# Reshaping a nanobody against CcmA

A phenylalanine on a beta strand, with a lysine and a tyrosine on nearby strands, marked the site on our target, the alphaproteobacterial cell shape determination protein CcmA. All structures and outcomes here came from computation, not experiment.

The target sequence: MFSRDSDKKERSYTSSSVIGTEMQINGNIKCQGHLVLKGKVKGNIECENLNISSEGNLRGNIKSHQSVIGGNFEGDVFSESLAIESSANIKGNLYYNSLEAEPGAKLDVQFIMGLEKEKEKEKKVKSSSKNSVKASKAKGTNG

The starting nanobody: EVQLVESGGGVVQPGGSLRLSCVASRILDDSDIMAWYRQTPGNQRDWLATIVSERMIFYADSVKGRFTVSRDNAKNTVYLQMNSLRPEDTALYYCRDHDFGYWGQGTLVTVSS

In silico complex, binder last:
């Protein structure tokens, strides 16, 4: 594998599949890579990386490694990493190991965190209570 | 059309262990989302655990650390290993196929001295 130009600039841009705003799909979608949903889907989506843009609409279940939800979603999410953007409108159950949520999202959801993330959370809480004076360290880790 | 058959229930003393099995009538693979629930008479079914993949497994707080869900796709079977059983774990245990919404008939677990 040659890593000349791809390591410099375009490493963050992978090929992706896009369901455009004019598309409406009834059925299940499997995508091995990055899927950008701008249109309407009624059915289940399984992919590595899902991005539901602010105009996107999904009714069904998501199974992914990463999901970023900025649009309308109703159903269950099963993602190792889940990000919820300000524009999101979500109803259902969210199963995740890692969650990031922006203020402004409209959420009618249950949050269900995975076992491995809860183990890390428990260790972090124990460490934090031992060093309670340094509890503000997390305040400066925005990156 | 899909049938789920639970087994492995029985009577066990507090602190004991049981392993429940759920055999599906269809081929299971790592894309299938399978769950365990339990129910006592007169109450709603309580969610216990969901297995999505080896790296995405979720548990209700009431069973974390005591119960382990796993699957063997070659046998079309999902397992629930229950350790450190308590009297409040006495219930009818159900397997569920999340994508199709099917339920098994249940297997009874009784924890008593």
């Amino acid at each position: 594998m040659f890593s000349r130009d791809s390591d410099k600039k375009e490493r963050s841009y992978t090929s992706s599949s896009v369901i455009g705003t004019e598309m409406q799909i009834n059925g299940n979608i499997k995508c091995q890579g990055h899927l950008v949903l701008k249109g309407k889907v009624k059915g289940n989506i399984e992919c590595e990386n899902l991005n539901i843009s602010s105009e996107g609409n999904l009714r069904g279940n998501i199974k992914s490694h990463q999901s970023v939800i900025g649009g309308n979603f109703e159903g269950d999410v099963f993602s190792e990493s889940l990000a919820i953007e300000s524009s999101a409108n979500i109803k259902g159950n969210l199963y995740y190991n890692s969650l990031e949520a922006e203020p402004g999202a409209k959420l009618d959801v249950q949050f269900i965190m995975g076992l491995e993330k809860e183990k890390e959370k428990e260790k972090k809480v124990k460490s934090s209570s031992k060093n309670s004076v340094k509890a503000s360290k997390a305040k400066g880790t925005n990156g | 059309e899909v049938q789920l058959v639970e087994s492995g229930g029985g009577v066990v003393q507090p602190g004991g262990s049981l392993r429940l099995s759920c055999v599906a009538s269809r081929i299971l693979d790592d894309s299938d989302i399978m769950a365990w629930y339990r129910q006592t008479p007169g109450n709603q079914r309580d969610w216990l655990a969901t297995i999505v993949s080896e790296r995405m497994i979720f548990y209700a707080d009431s069973v974390k650390g005591r119960f382990t869900v796993s699957r063997d796709n070659a046998k079309n079977t999902v397992y629930l290993q229950m350790n450190s059983l308590r009297p409040e774990d006495t219930a009818l245990y159900y397997c569920r196929d999340h994508d199709f919404g099917y339920w098994g008939q249940g297997t009874l677990v009784t924890v008593s001295s």

At the start, the binder's I33, V52, M56 and H98 surrounded that phenylalanine, F78, while its W47 and F58 covered target Y95 and I112. Each variant was built on the best design so far and compared with it.

1. Judged against the starting design, M56→T conferred greatly diminished predicted binding. In CDR2, the methionine had rested against target F78, S79 and E80; with threonine, the binder could not be placed reliably. A short, branched side chain perhaps lacked the reach and flexibility for that surface.

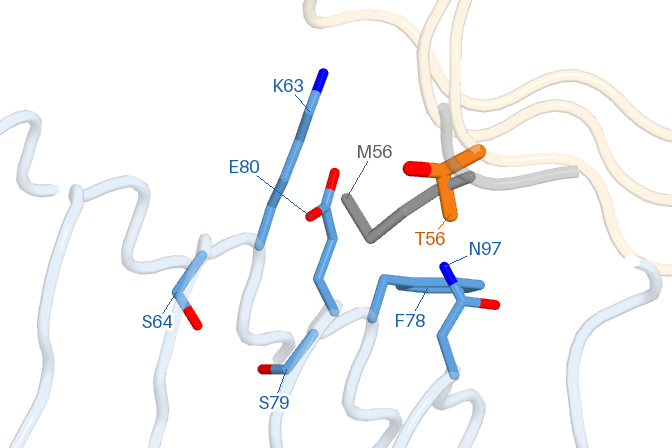
M56→T, laid onto the earlier pose, with the old side chain gray, the new one orange, and target residues including F78, S79 and E80 blue. Only one of the repeated predictions is pictured each time, with dashes for its possible hydrogen bonds; the text goes by what most predictions agree on, which may be fewer bonds.

2. Per the model, M56→L with D99→S probably lowered affinity. The aspartate, in CDR3, had only grazed target N44 and N61. Leucine kept position 56 hydrophobic, but the complex was too uncertain to show which replacement was responsible.

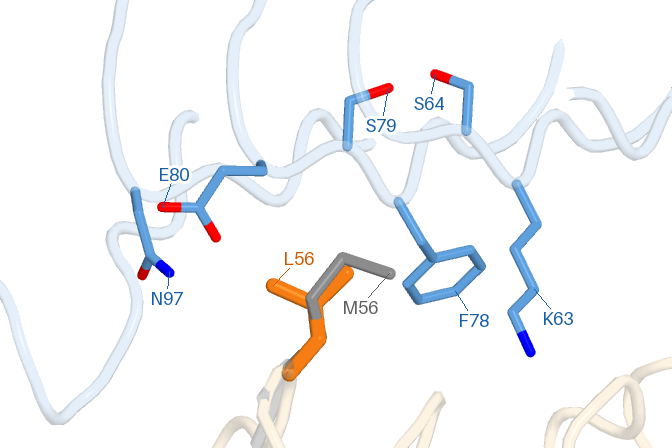
M56→L beside target F78, S79 and E80.

3. In the variant with I33→M and M56→I, predicted recognition of the target was far poorer. Both original residues had touched target F78, so exchanging them may have disturbed the fit around its ring, although no dependable structure emerged to confirm this.

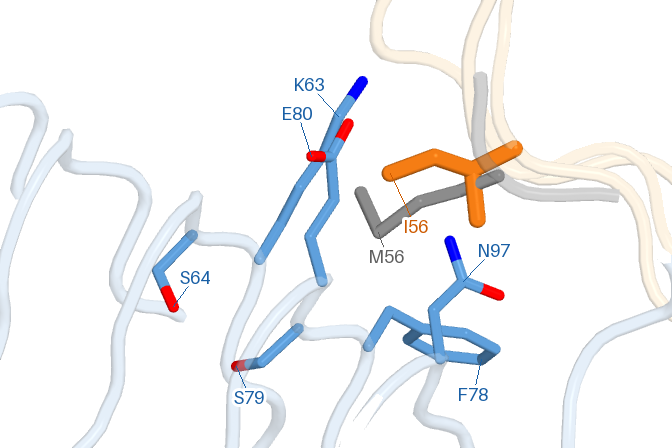
M56→I, laid onto the earlier pose, near target F78, S79 and E80.

4. Next to the starting design, the D99→M variant was predicted to bind far better. Where aspartate had hardly made contact, methionine lay against target N44 and N61 and formed a backbone hydrogen bond with N44. Elsewhere, binder I57 gained a backbone-to-backbone hydrogen bond with target L115. A longer, uncharged side chain plausibly settled onto these strands without the cost of stripping water from a charge. This became the best design so far.

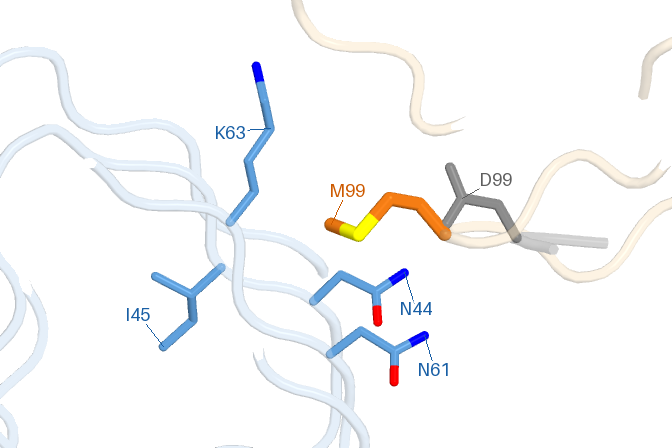
D99→M with target N44, I45, N61 and K63.

5. In the calculations, S31→Y appeared to compromise binding. The CDR1 serine had skimmed target K30, E46 and K63, whereas tyrosine leaned on K63 and made a backbone hydrogen bond to it. The added contacts did not explain the decline, and serine stayed.

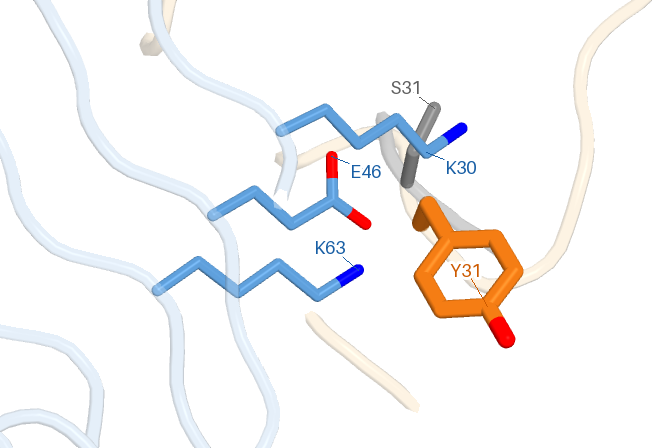
S31→Y with target K30, E46 and K63.

6. Judged against the best design so far, S31→P with F100→T conferred essentially no change in predicted binding. Serine had been marginal, as had phenylalanine near target N28 and N44, and neither successor made lasting contact. Binder D32 gained a salt bridge to target K63 but also approached the negatively charged E46, effects that may have cancelled. Neither replacement was kept.

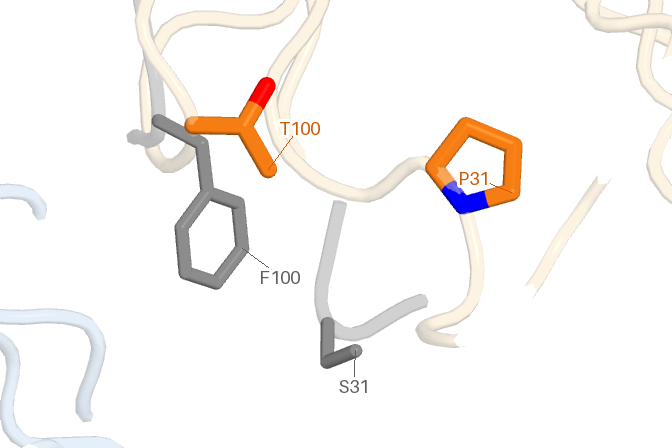
S31→P and F100→T, with the old binder laid onto the new pose and no target residue near enough to draw.

7. Per the model, M56→F, F58→V and F100→R probably lowered affinity, and by a wide margin. The new ring at 56 spread onto target Y95, Y96, N97 and G114. However, valine at 58 gave up target Y96, M113 and G114, and arginine found no stable partner. Losing the broad ring at 58 was one plausible cause.

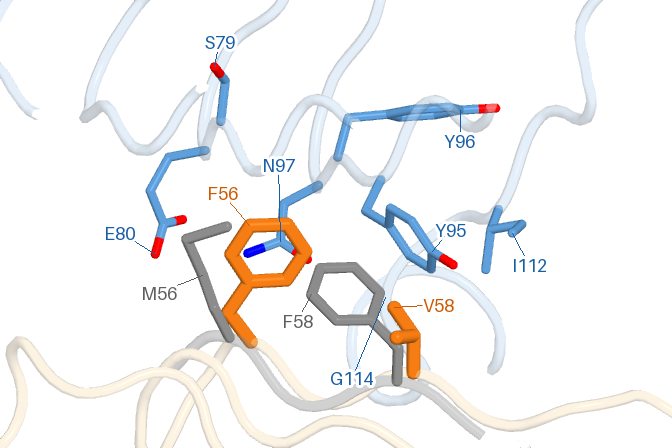
M56→F and F58→V among target S79, E80, Y95, Y96 and I112.

8. In the variant with I57→L and Y59→S, modelled recognition was better. Leucine kept the backbone bond to target L115 and added packing against it, while serine still touched L115 as tyrosine had. Binder K64 also reached L115 and binder M99 reached target I62, although binder T50 and M56 left target F78. A closer hydrophobic fit around L115 may have helped. Both replacements were carried forward.

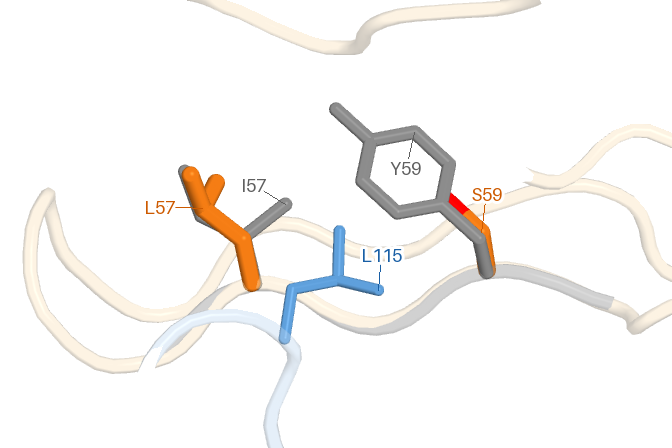
I57→L and Y59→S at target L115, with the old binder laid onto the new pose.

9. Next to that new best, the variant with S31→Y, R55→S and F58→Y was expected to bind far worse. Y31 again engaged target K63, and position 55 kept its backbone bond to target N97. Y58 retained the phenylalanine's contacts and added a hydrogen bond to the backbone of target Y96. Binder K64 lost its packing against target E118, but that hardly accounted for so large a drop.

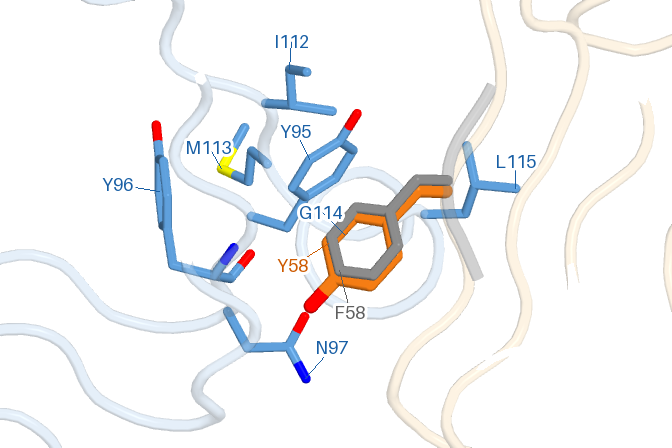
F58→Y with target Y95, Y96, N97 and I112 through L115.

10. In the calculations, F58→Y with M99→T appeared to compromise binding severely. The ring at 58 kept its neighbours. Methionine had spanned target N44, N61, I62 and K63, with backbone bonds to both asparagines, but threonine merely brushed N44. Binder H98 also lost its hold on target N61 and Y95. The contacts pointed toward position 99, without clearing the tyrosine.

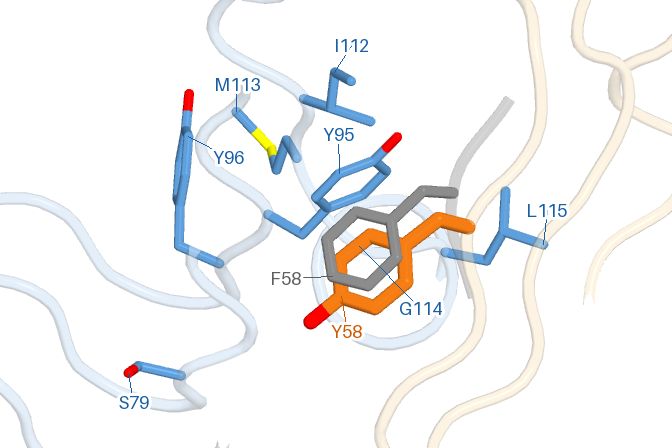
F58→Y near target S79, Y95, Y96 and I112.

11. Judged against the best design so far, D30→W, S59→F and H98→V conferred diminished predicted binding. Tryptophan lost the aspartate's backbone bond to target K63, while F59 stayed on target L115. Valine still touched target F78 but gave up the histidine's hydrogen bonds to D76 and N61 and its contact with Y95. The binder also shifted, loosening contacts at L57 and M99. A small, nonpolar residue was probably a poor substitute for a ring that could both pack and hydrogen-bond.

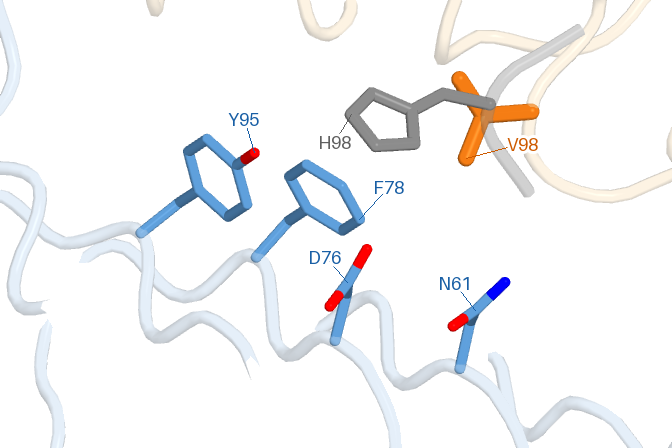
H98→V with target N61, D76, F78 and Y95.

12. Per the model, R55→D, M56→W and H98→Y probably lowered affinity sharply. No trustworthy arrangement of the complex was found. An acid near target E80, or bulkier rings where methionine and histidine had fitted, could each have been at fault.

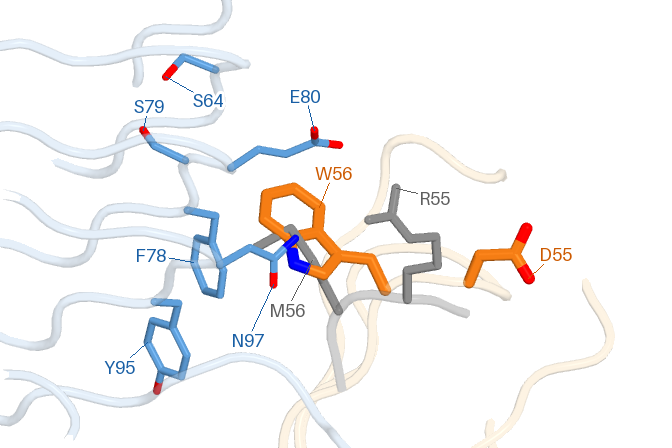
M56→W and R55→D near target F78, S79, E80 and N97.

13. In the variant with D30→W, L57→I and F58→V, computed recognition was much poorer. The original residues had engaged target K63, L115 and the patch around Y95 and I112, respectively; the new contacts were too uncertain to read. Valine at 58 had now featured in two large declines, though never alone.

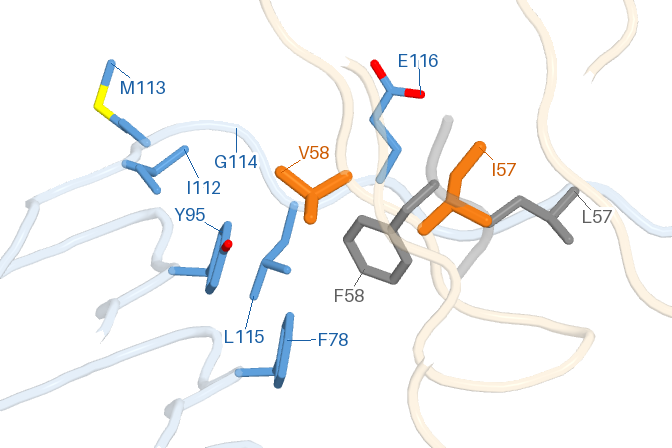
F58→V and L57→I near target Y95 and I112 through E116.

14. Next to the best design so far, the M99→D variant was predicted to bind far worse. Restoring aspartate removed the packing and backbone bonds along target N44 and N61, leaving a faint touch on N44. Binder H98 again let go of target N61 and Y95. This lone reversal suggested that methionine both made its own contacts and steadied its neighbour.

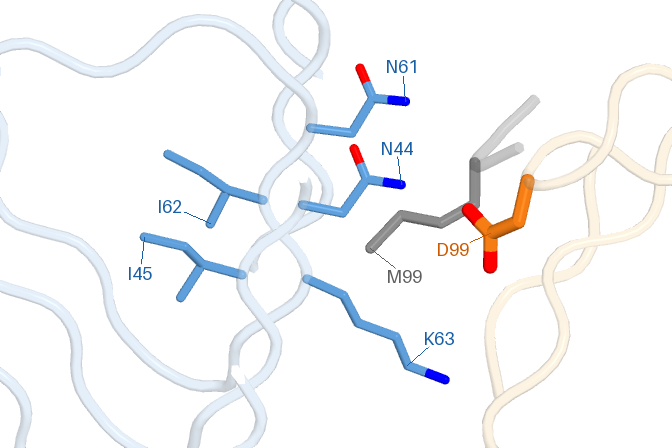
M99→D with target N44, N61, I62 and K63.

15. In the calculations, S31→W, I33→S and L57→M appeared to compromise binding heavily. Isoleucine had lain against target K63 and F78, leucine against L115, and serine at the fringe. Placing a small polar residue beside F78 may have been costly, but the binder's position was too doubtful to tell.

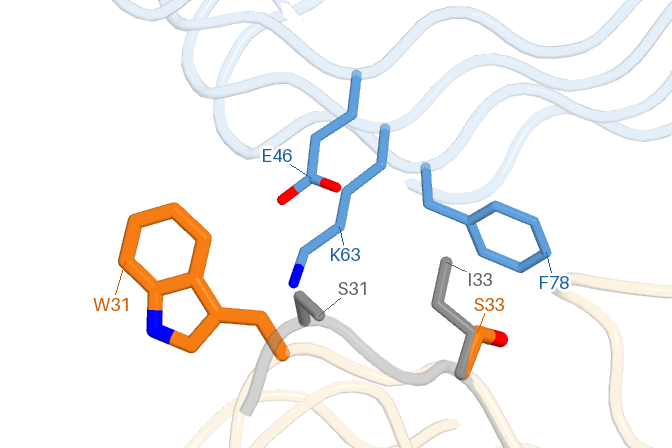
S31→W and I33→S, laid onto the earlier pose, with target E46, K63 and F78.

16. In the variant with R55→Q, S59→M and F100→Y, predicted recognition was better. Glutamine preserved the backbone bond to target N97, and methionine the contact with target L115, though binder K64 no longer packed against target E118. Where phenylalanine had scarcely reached the target, tyrosine rested on its N44 and hydrogen-bonded to its E46. A hydroxyl donating to a carboxylate offered a likely explanation, but no variant isolated it. All three replacements were kept.

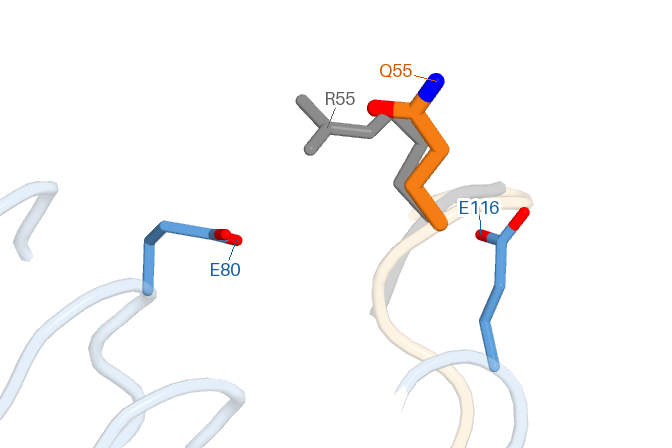
R55→Q with target E80 and E116.

That last variant was the best overall. Carrying R55→Q, I57→L, Y59→M, D99→M and F100→Y, it was predicted to bind far better than the start.

The final sequence: EVQLVESGGGVVQPGGSLRLSCVASRILDDSDIMAWYRQTPGNQRDWLATIVSEQMLFMADSVKGRFTVSRDNAKNTVYLQMNSLRPEDTALYYCRDHMYGYWGQGTLVTVSS

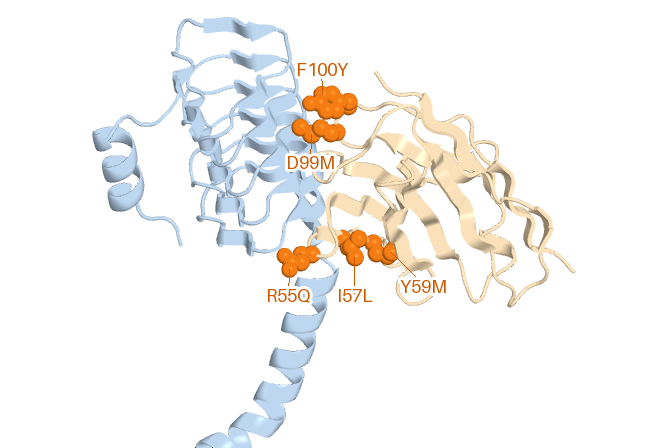
The final complex, with the target pale blue, the binder pale orange, and side chains that differ from the start as orange spheres.

So what did this target want from a binder? Most clearly, the predictions favored a long, uncharged methionine at binder position 99, lying along target N61, I62 and K63. On less direct evidence, they favored flanking it with rings that also hydrogen-bond: histidine at 98 for target D76 and tyrosine at 100 for target E46. Hydrophobic I33 helped cover target F78.

In CDR2, they favored flexible methionine at 56, phenylalanine at 58 across target Y95 and I112, and leucine at 57 with its backbone paired to target L115. Positions 55 and 59 accepted more than one kind of side chain. The clearest things to avoid were aspartate at 99 and threonine at 56, and every other variant that altered 33, 56, 58 or 98 also fared worse, as did those with a large ring at 31.